User: How does this 65-residue minibinder sit on the bacterial damage-inducible protein DinB?

Target: MDSLDPFQIHARYNRWMNEHLFDLCDGIPDHDRKQDRGAFFRSIHGTLNHILLADRLWLGRFLDCPFPVQALDDELYRDYETLKSERRATDAEIEAYVGTLSEAVLMAPITYTSVVDAQRRTFRLQDCLLHFFLHQVHHRGQITTLISQLGVDIGVTDLIGMPGIQHAAGETRTTPAGF

Starting design: QRRPPRTRAELYDDLRPAYQNFREAFRRYEEARKSGSPEDRRRADAEYEEAYREFRRAAQELFGE

Predicted starting complex, target first:
């Protein structure tokens, strides 16, 4: 059993939660996902889109493969099925990326140009990764609220309730995909 | 004599196409699961696994040291 790298745990939690939220959203009509409900990014769909945009912006910085963005509220995908499939692709990229990081690279600086003000910023990679994953959690909190307000039971969302965390000290049975 | 170490710019030149290919292979993998024959799924699985290994190799060279 490998030691638990916190960023690898965050990457798994990101995928688990995104799969869960999209499973719930599959049962919500498209009109209701896109209805402006006064959230910061308006709707369930708008908030899902924003998380994906931010994740791709950051991955582009990490991999030096810039993701073009004009504004942080740009709509990447109006089509729900496309948004879902692109979210799954990005989650695979996040997990693959964080699995390659050494401690030395985590403590080393990265430099990028901010979208908002075009200023160059330099931070340790690990601080950018903390921001990256906390940003996801922040906005997923908004999405769970919007879904709950539609009368949908959110179920388990706590990191400590994620499969595999509760069995980290021993063998665990593999669950089928989609459960 | 040993070859000179590759520069970070050269390593990123390897990484970017491996990353793009990994993304594309994942999309084909997902498409095959939705609507592919068993043969299509096996082929897409193999291509995705190879793309993943290539991305990991390139990324490990940059970020694993």
């Amino acid at each position: 059993m490998d030691s638990l790298d916190p960023f690898q745990i965050h990457a798994r939690y990101n995928r688990w939660m995104n799969e869960h939220l999209f499973d719930l959203c599959d049962g919500i009509p498209d009109h209701d996902r896109k209805q402006d409900r006064g959230a910061f990014f308006r709707s369930i769909h708008g908030t899902l889109n924003h998380i994906l945009l931010a994740d791709r912006l950051w991955l582009g910085r990490f991999l030096d493969c810039p993701f073009p963005v004009q504004a942080l509220d740009d709509e990447l995908y109006r089509d729900y099925e496309t948004l879902k499939s692109e979210r799954r692709a990005t989650d695979a990229e996040i997990e693959a990326y964080v699995g390659t990081l050494s401690e030395a690279v985590l403590m080393a600086p990265i430099t990028y140009t901010s979208v908002v003000d075009a200023q160059r910023r330099t931070f340790r990679l690990q601080d950018c990764l903390l921001h990256f994953f906390l940003h996801q959690v922040h906005h997923r909190g908004q999405i769970t609220t919007l879904i709950s307000q539609l009368g949908v039971d959110i179920g388990v969302t706590d990191l400590i309730g994620m499969p595999g965390i509760q069995h980290a000290a021993g063998e665990t049975r593999t669950t089928p995909a989609g459960f | 004599q040993r070859r000179p170490p590759r520069t970070r710019a050269e390593l990123y030149d390897d990484l970017r196409p491996a990353y793009q290919n990994f993304r594309e292979a994942f999309r084909r993998y997902e498409e095959a699961r939705k609507s592919g024959s068993p043969e299509d799924r096996r082929r897409a699985d193999a291509e995705y696994e190879e793309a993943y290994r290539e991305f990991r190799r390139a990324a490990q060279e940059l970020f694993g040291e």

Model: All structures and binding outcomes here are computed predictions, not measurements. Two binder helices lie against the target. On the first, R16, R23 and R27 form salt bridges with target D64, E93 and E86, while F22 and F26 cover the area around target A92. On the second, F55 and F63 meet target L63 and Y97. This design is the first template, the best so far, from which mutants are made.

User: What happens with R16M and E30Y?

Model: Binder R16 pairs with target D64, and E30 with target R88. Predicted binding is greatly reduced. The mutant has no reliable placement, perhaps because both salt bridges are removed.

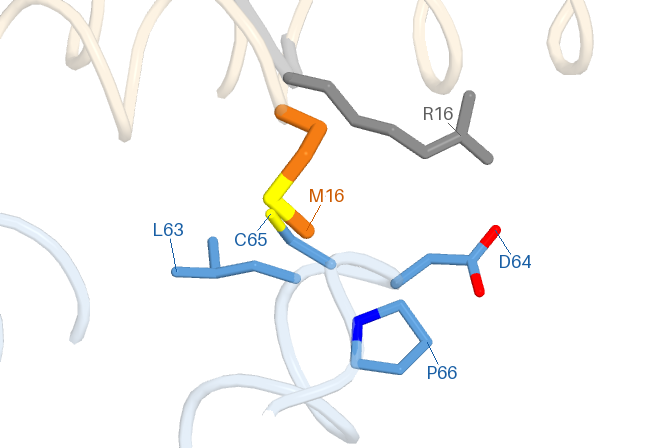
R16M overlaid on the template's pose near target D64 and C65, with the old side chain gray, the new orange and target residues blue. Only one of the repeated predictions is pictured each time, with dashes for its possible hydrogen bonds; some don't hold up in repeat predictions, and the text doesn't count them.

User: And A59V with Q60R?

Model: Both original residues rest on target T100. The pair brings a large predicted loss. R60 keeps that contact and V59 adds target L63 and Y97, but binder Y12 and F63 leave L63, so valine may disturb the surrounding fit.

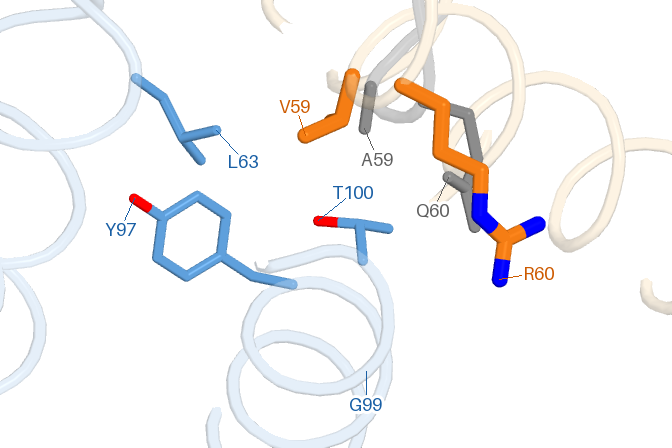
A59V and Q60R beside target L63, Y97 and T100.

User: How about Y12R, F55V and A59Y?

Model: Binder Y12 touches target L63 and D64, F55 covers target L63, A96 and Y97, and A59 meets target T100. The combination is computed to be very unfavorable. No dependable pose emerges; shrinking one packed side chain while enlarging its neighbor may spoil the surface.

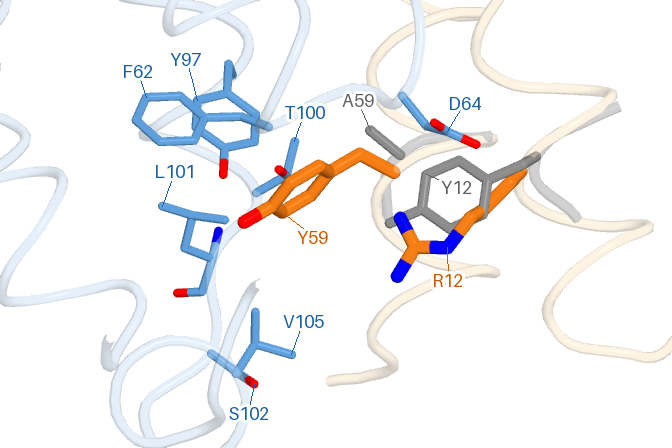
A59Y and Y12R overlaid on the template's pose near target D64, Y97 and T100.

User: What do Y12K and F63N do?

Model: Binder Y12 sits on target L63 and D64, while F63 contacts target L63, Y97, L101 and V105 and hydrogen-bonds to S102 through its backbone. Predicted binding is reduced. K12 gains a salt bridge to target D64, and N63 reaches target V105 and the T100 backbone, which may not repay the lost aromatic packing.

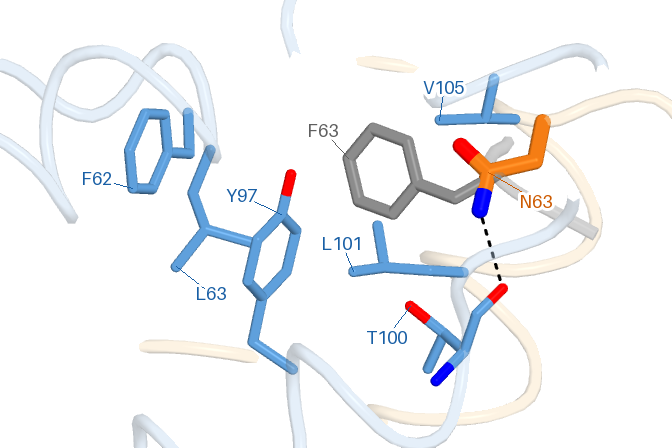
F63N among target L63, Y97, T100 and V105.

User: What about A59V alone?

Model: The alanine touches target T100. Replacing it gives a large predicted loss, with no trustworthy pose. This template apparently accommodates a branched side chain poorly there.

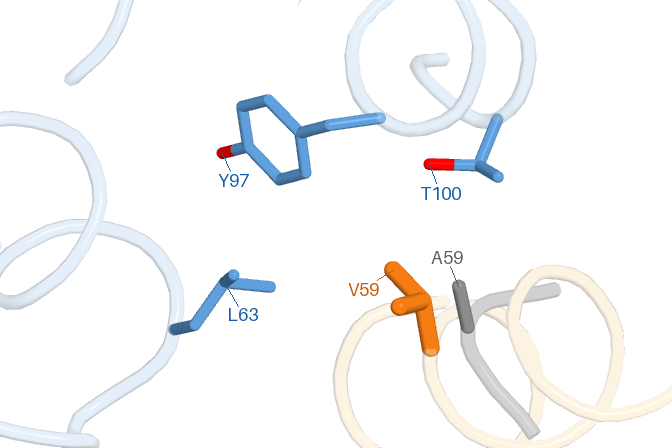
A59V facing target L63, Y97 and T100.

User: And Y12R with R23Y?

Model: Binder Y12 lies against target L63 and D64; R23 pairs with target E93, close to the like charge of target R56. Predicted binding is sharply reduced. Without a reliable pose, contacts cannot show which replacement is responsible.

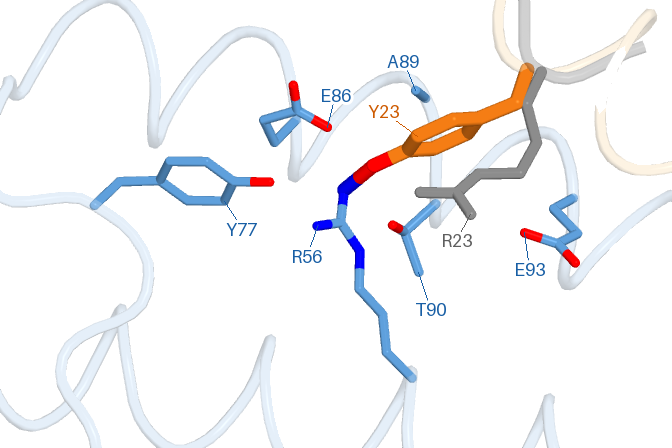
R23Y near target R56, A89, T90 and E93.

User: How do Y12K, Q60T and F63I fare?

Model: The old residues touch, respectively, target L63 and D64, T100, and the hydrophobic patch around Y97. The predicted loss is large. K12 and binder R8 pair with target D64 as binder R16 lets go, T60 only grazes target T100, and I63 keeps just target Y97 and V105. Thinner packing may be the cost.

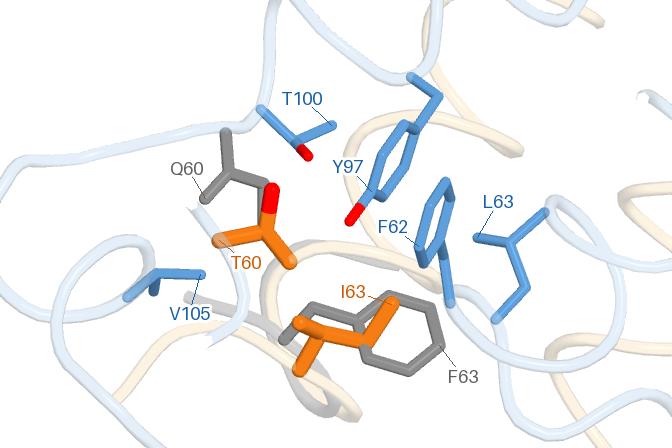
F63I and Q60T near target Y97, T100 and V105, with the old binder overlaid on the new pose.

User: What of R16V, F22L and L62Y?

Model: Binder R16 holds target D64, F22 covers target A92, E93 and A96, and L62 brushes target V105. This mutant is computed to be strongly unfavorable. Its placement is uncertain, and the three effects cannot be separated.

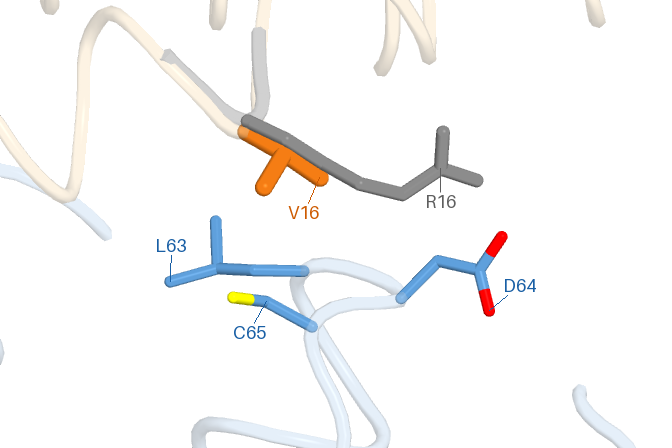
R16V overlaid on the template's pose near target L63, D64 and C65.

User: And Y12K, Y19R and R27Y?

Model: Binder Y12 contacts target L63 and D64, Y19 contacts target L63, C65 and E93, and R27 pairs with target E86 near target R56. Predicted binding is improved, and this becomes the template. K12 and R19 form salt bridges with target D64 and E93, although binder R16 releases D64. Y27 hydrogen-bonds to target E86 and rests on A89. Better charge matching, including less repulsion from target R56, may explain the joint gain.

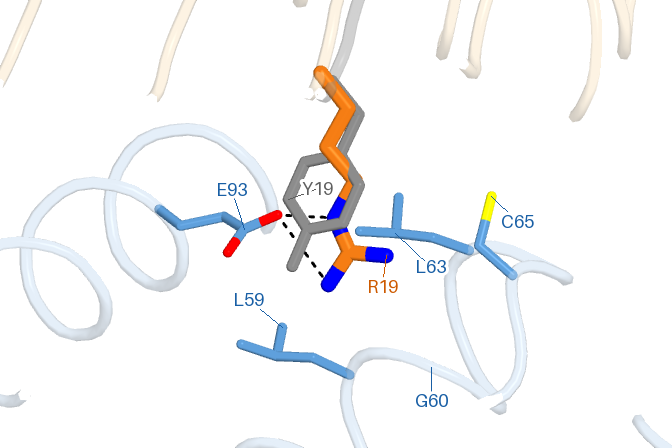
Y19R beside target L63, C65 and E93.

User: What does Q60R do alone?

Model: The glutamine leans on target T100. The replacement yields a predicted gain and is kept. R60 retains that contact and hydrogen-bonds to the target G99 backbone, while binder R56 settles on target A96. Arginine's longer reach probably helps.

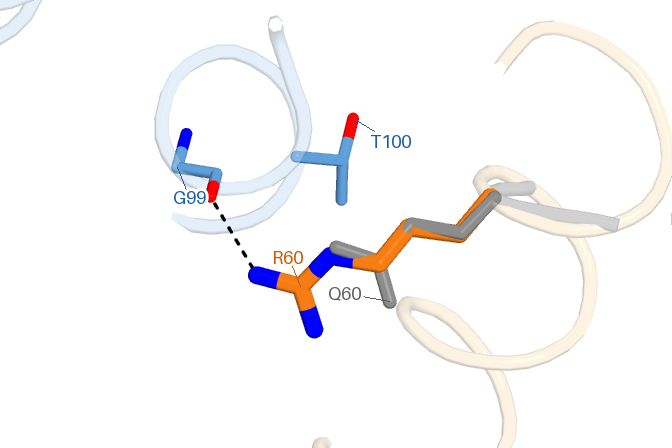
Q60R beside target G99 and T100.

User: How about R23Y with A59V?

Model: Binder R23 pairs with target E93, and A59 now scarcely reaches target T100. The pair is computed to be favorable, and both enter the template. Y23 lies across target A89, T90 and E93, hydrogen-bonding to the latter two, while V59 nestles against target L63, Y97 and T100. Each appeared in earlier predicted losses, so the value of this extra packing seems to depend on the surrounding residues.

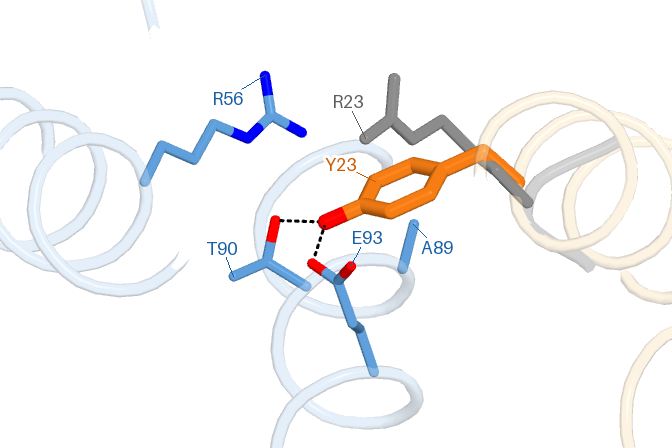
R23Y with target R56, A89, T90 and E93.

User: What happens with R8Y and R19Q?

Model: Binder R8 pairs with target D64; R19 pairs with target E93 and touches L63. A large predicted loss follows. No convincing pose remains, plausibly because two acidic target residues each lose a positive partner.

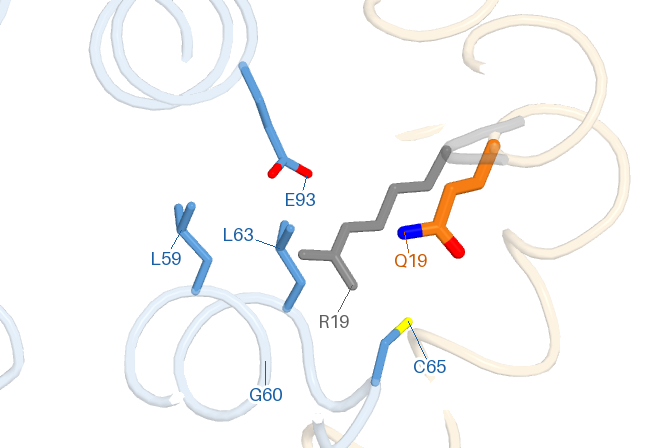
R19Q overlaid on the template's pose near target L63 and E93.

User: And R33E?

Model: Binder R33 has no consistent target contact. Predicted binding is essentially unchanged, so the template stays. E33 finds no steady partner either, which probably explains why reversing the charge matters little.

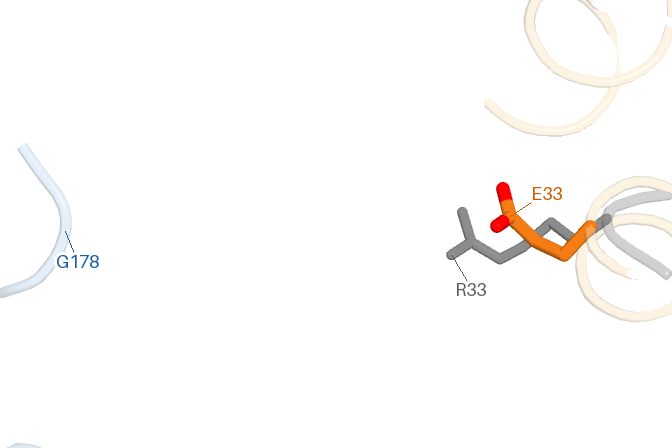
R33E with target G178.

User: What about E24Q and F63N?

Model: Binder E24 makes no lasting contact, and F63 by now rests only on target L63. Predicted binding is improved, and both are carried forward. Q24 stays unengaged, N63 touches target V105, and binder L62 takes up target L63. Phenylalanine may have become dispensable here, but the contacts do not clearly explain the gain.

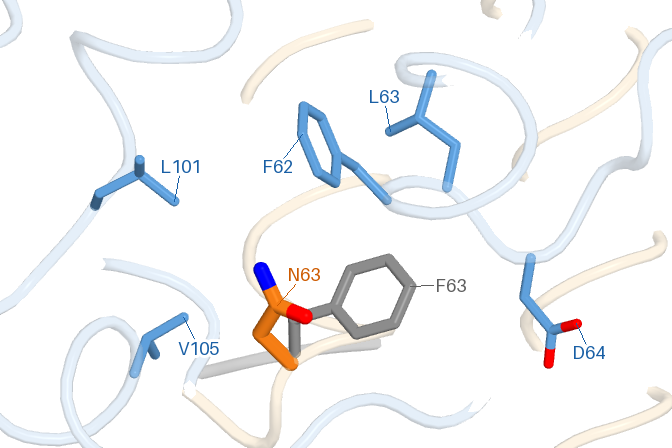
F63N near target L63, L101 and V105.

User: How does R16K fare?

Model: Binder R16 now just skims target C65. Predicted binding is about the same, and the replacement is not kept. K16 sits more fully against C65, apparently adding little while preserving the charge.

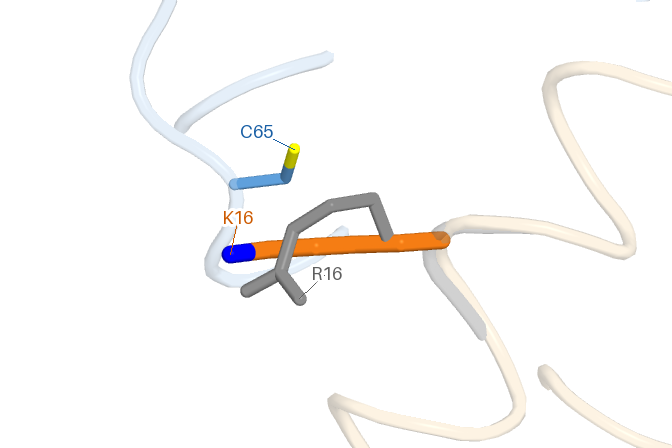
R16K beside target C65.

User: And K12W, Y27A and E65W?

Model: Binder K12 pairs with target D64, Y27 engages target E86 and A89, and E65 hydrogen-bonds to target S102 and touches V105. Predicted binding is greatly reduced. The mutant cannot be placed reliably, perhaps because polar anchors disappear at three separate sites.

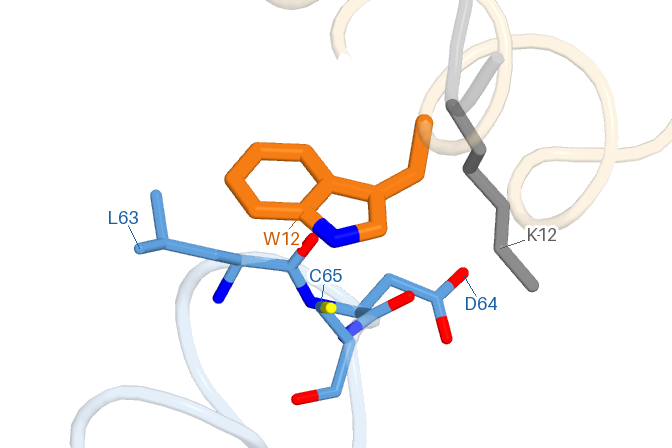
K12W overlaid on the template's pose near target L63, D64 and C65.

User: Which design is best overall, and what does this target want?

Model: The best carries Y12K, Y19R, R23Y, E24Q, R27Y, A59V, Q60R and F63N, giving a large predicted gain over the start and a confidently modelled interface.

Final design: QRRPPRTRAELKDDLRPARQNFYQAFYRYEEARKSGSPEDRRRADAEYEEAYREFRRAVRELNGE

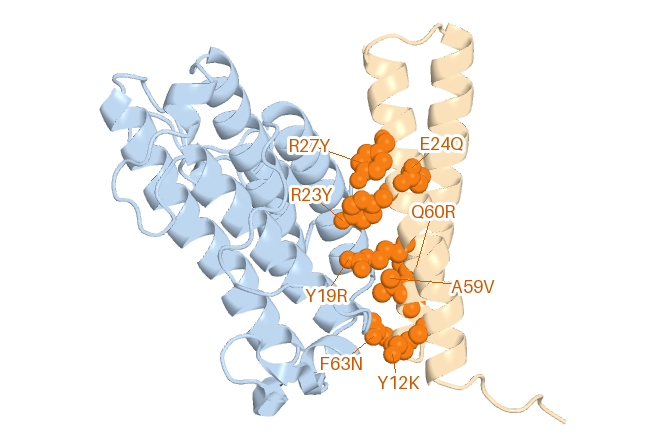
The final complex, with the target pale blue, the binder pale orange and side chains that differ from the start as orange spheres.

The predictions favor positive side chains at binder positions 8 and 12 for target D64 and at 19 for target E93, with an acid at 30 for target R88. They favor aromatics along the target helix from E86 to A96: binder F22 and F26 cover its alanines, while Y23 and Y27 add hydrogen bonds. On the second helix, hydrophobic F55, V59 and L62 meet target L63, and binder R56 and R60 lie over target T100.

The predictions disfavor stripping several salt bridges or packed aromatics without compensating contacts, though most of that evidence comes from combined replacements. Valine at 59 and asparagine at 63 belong to predicted gains only in later templates, so neither should be assumed to transfer alone.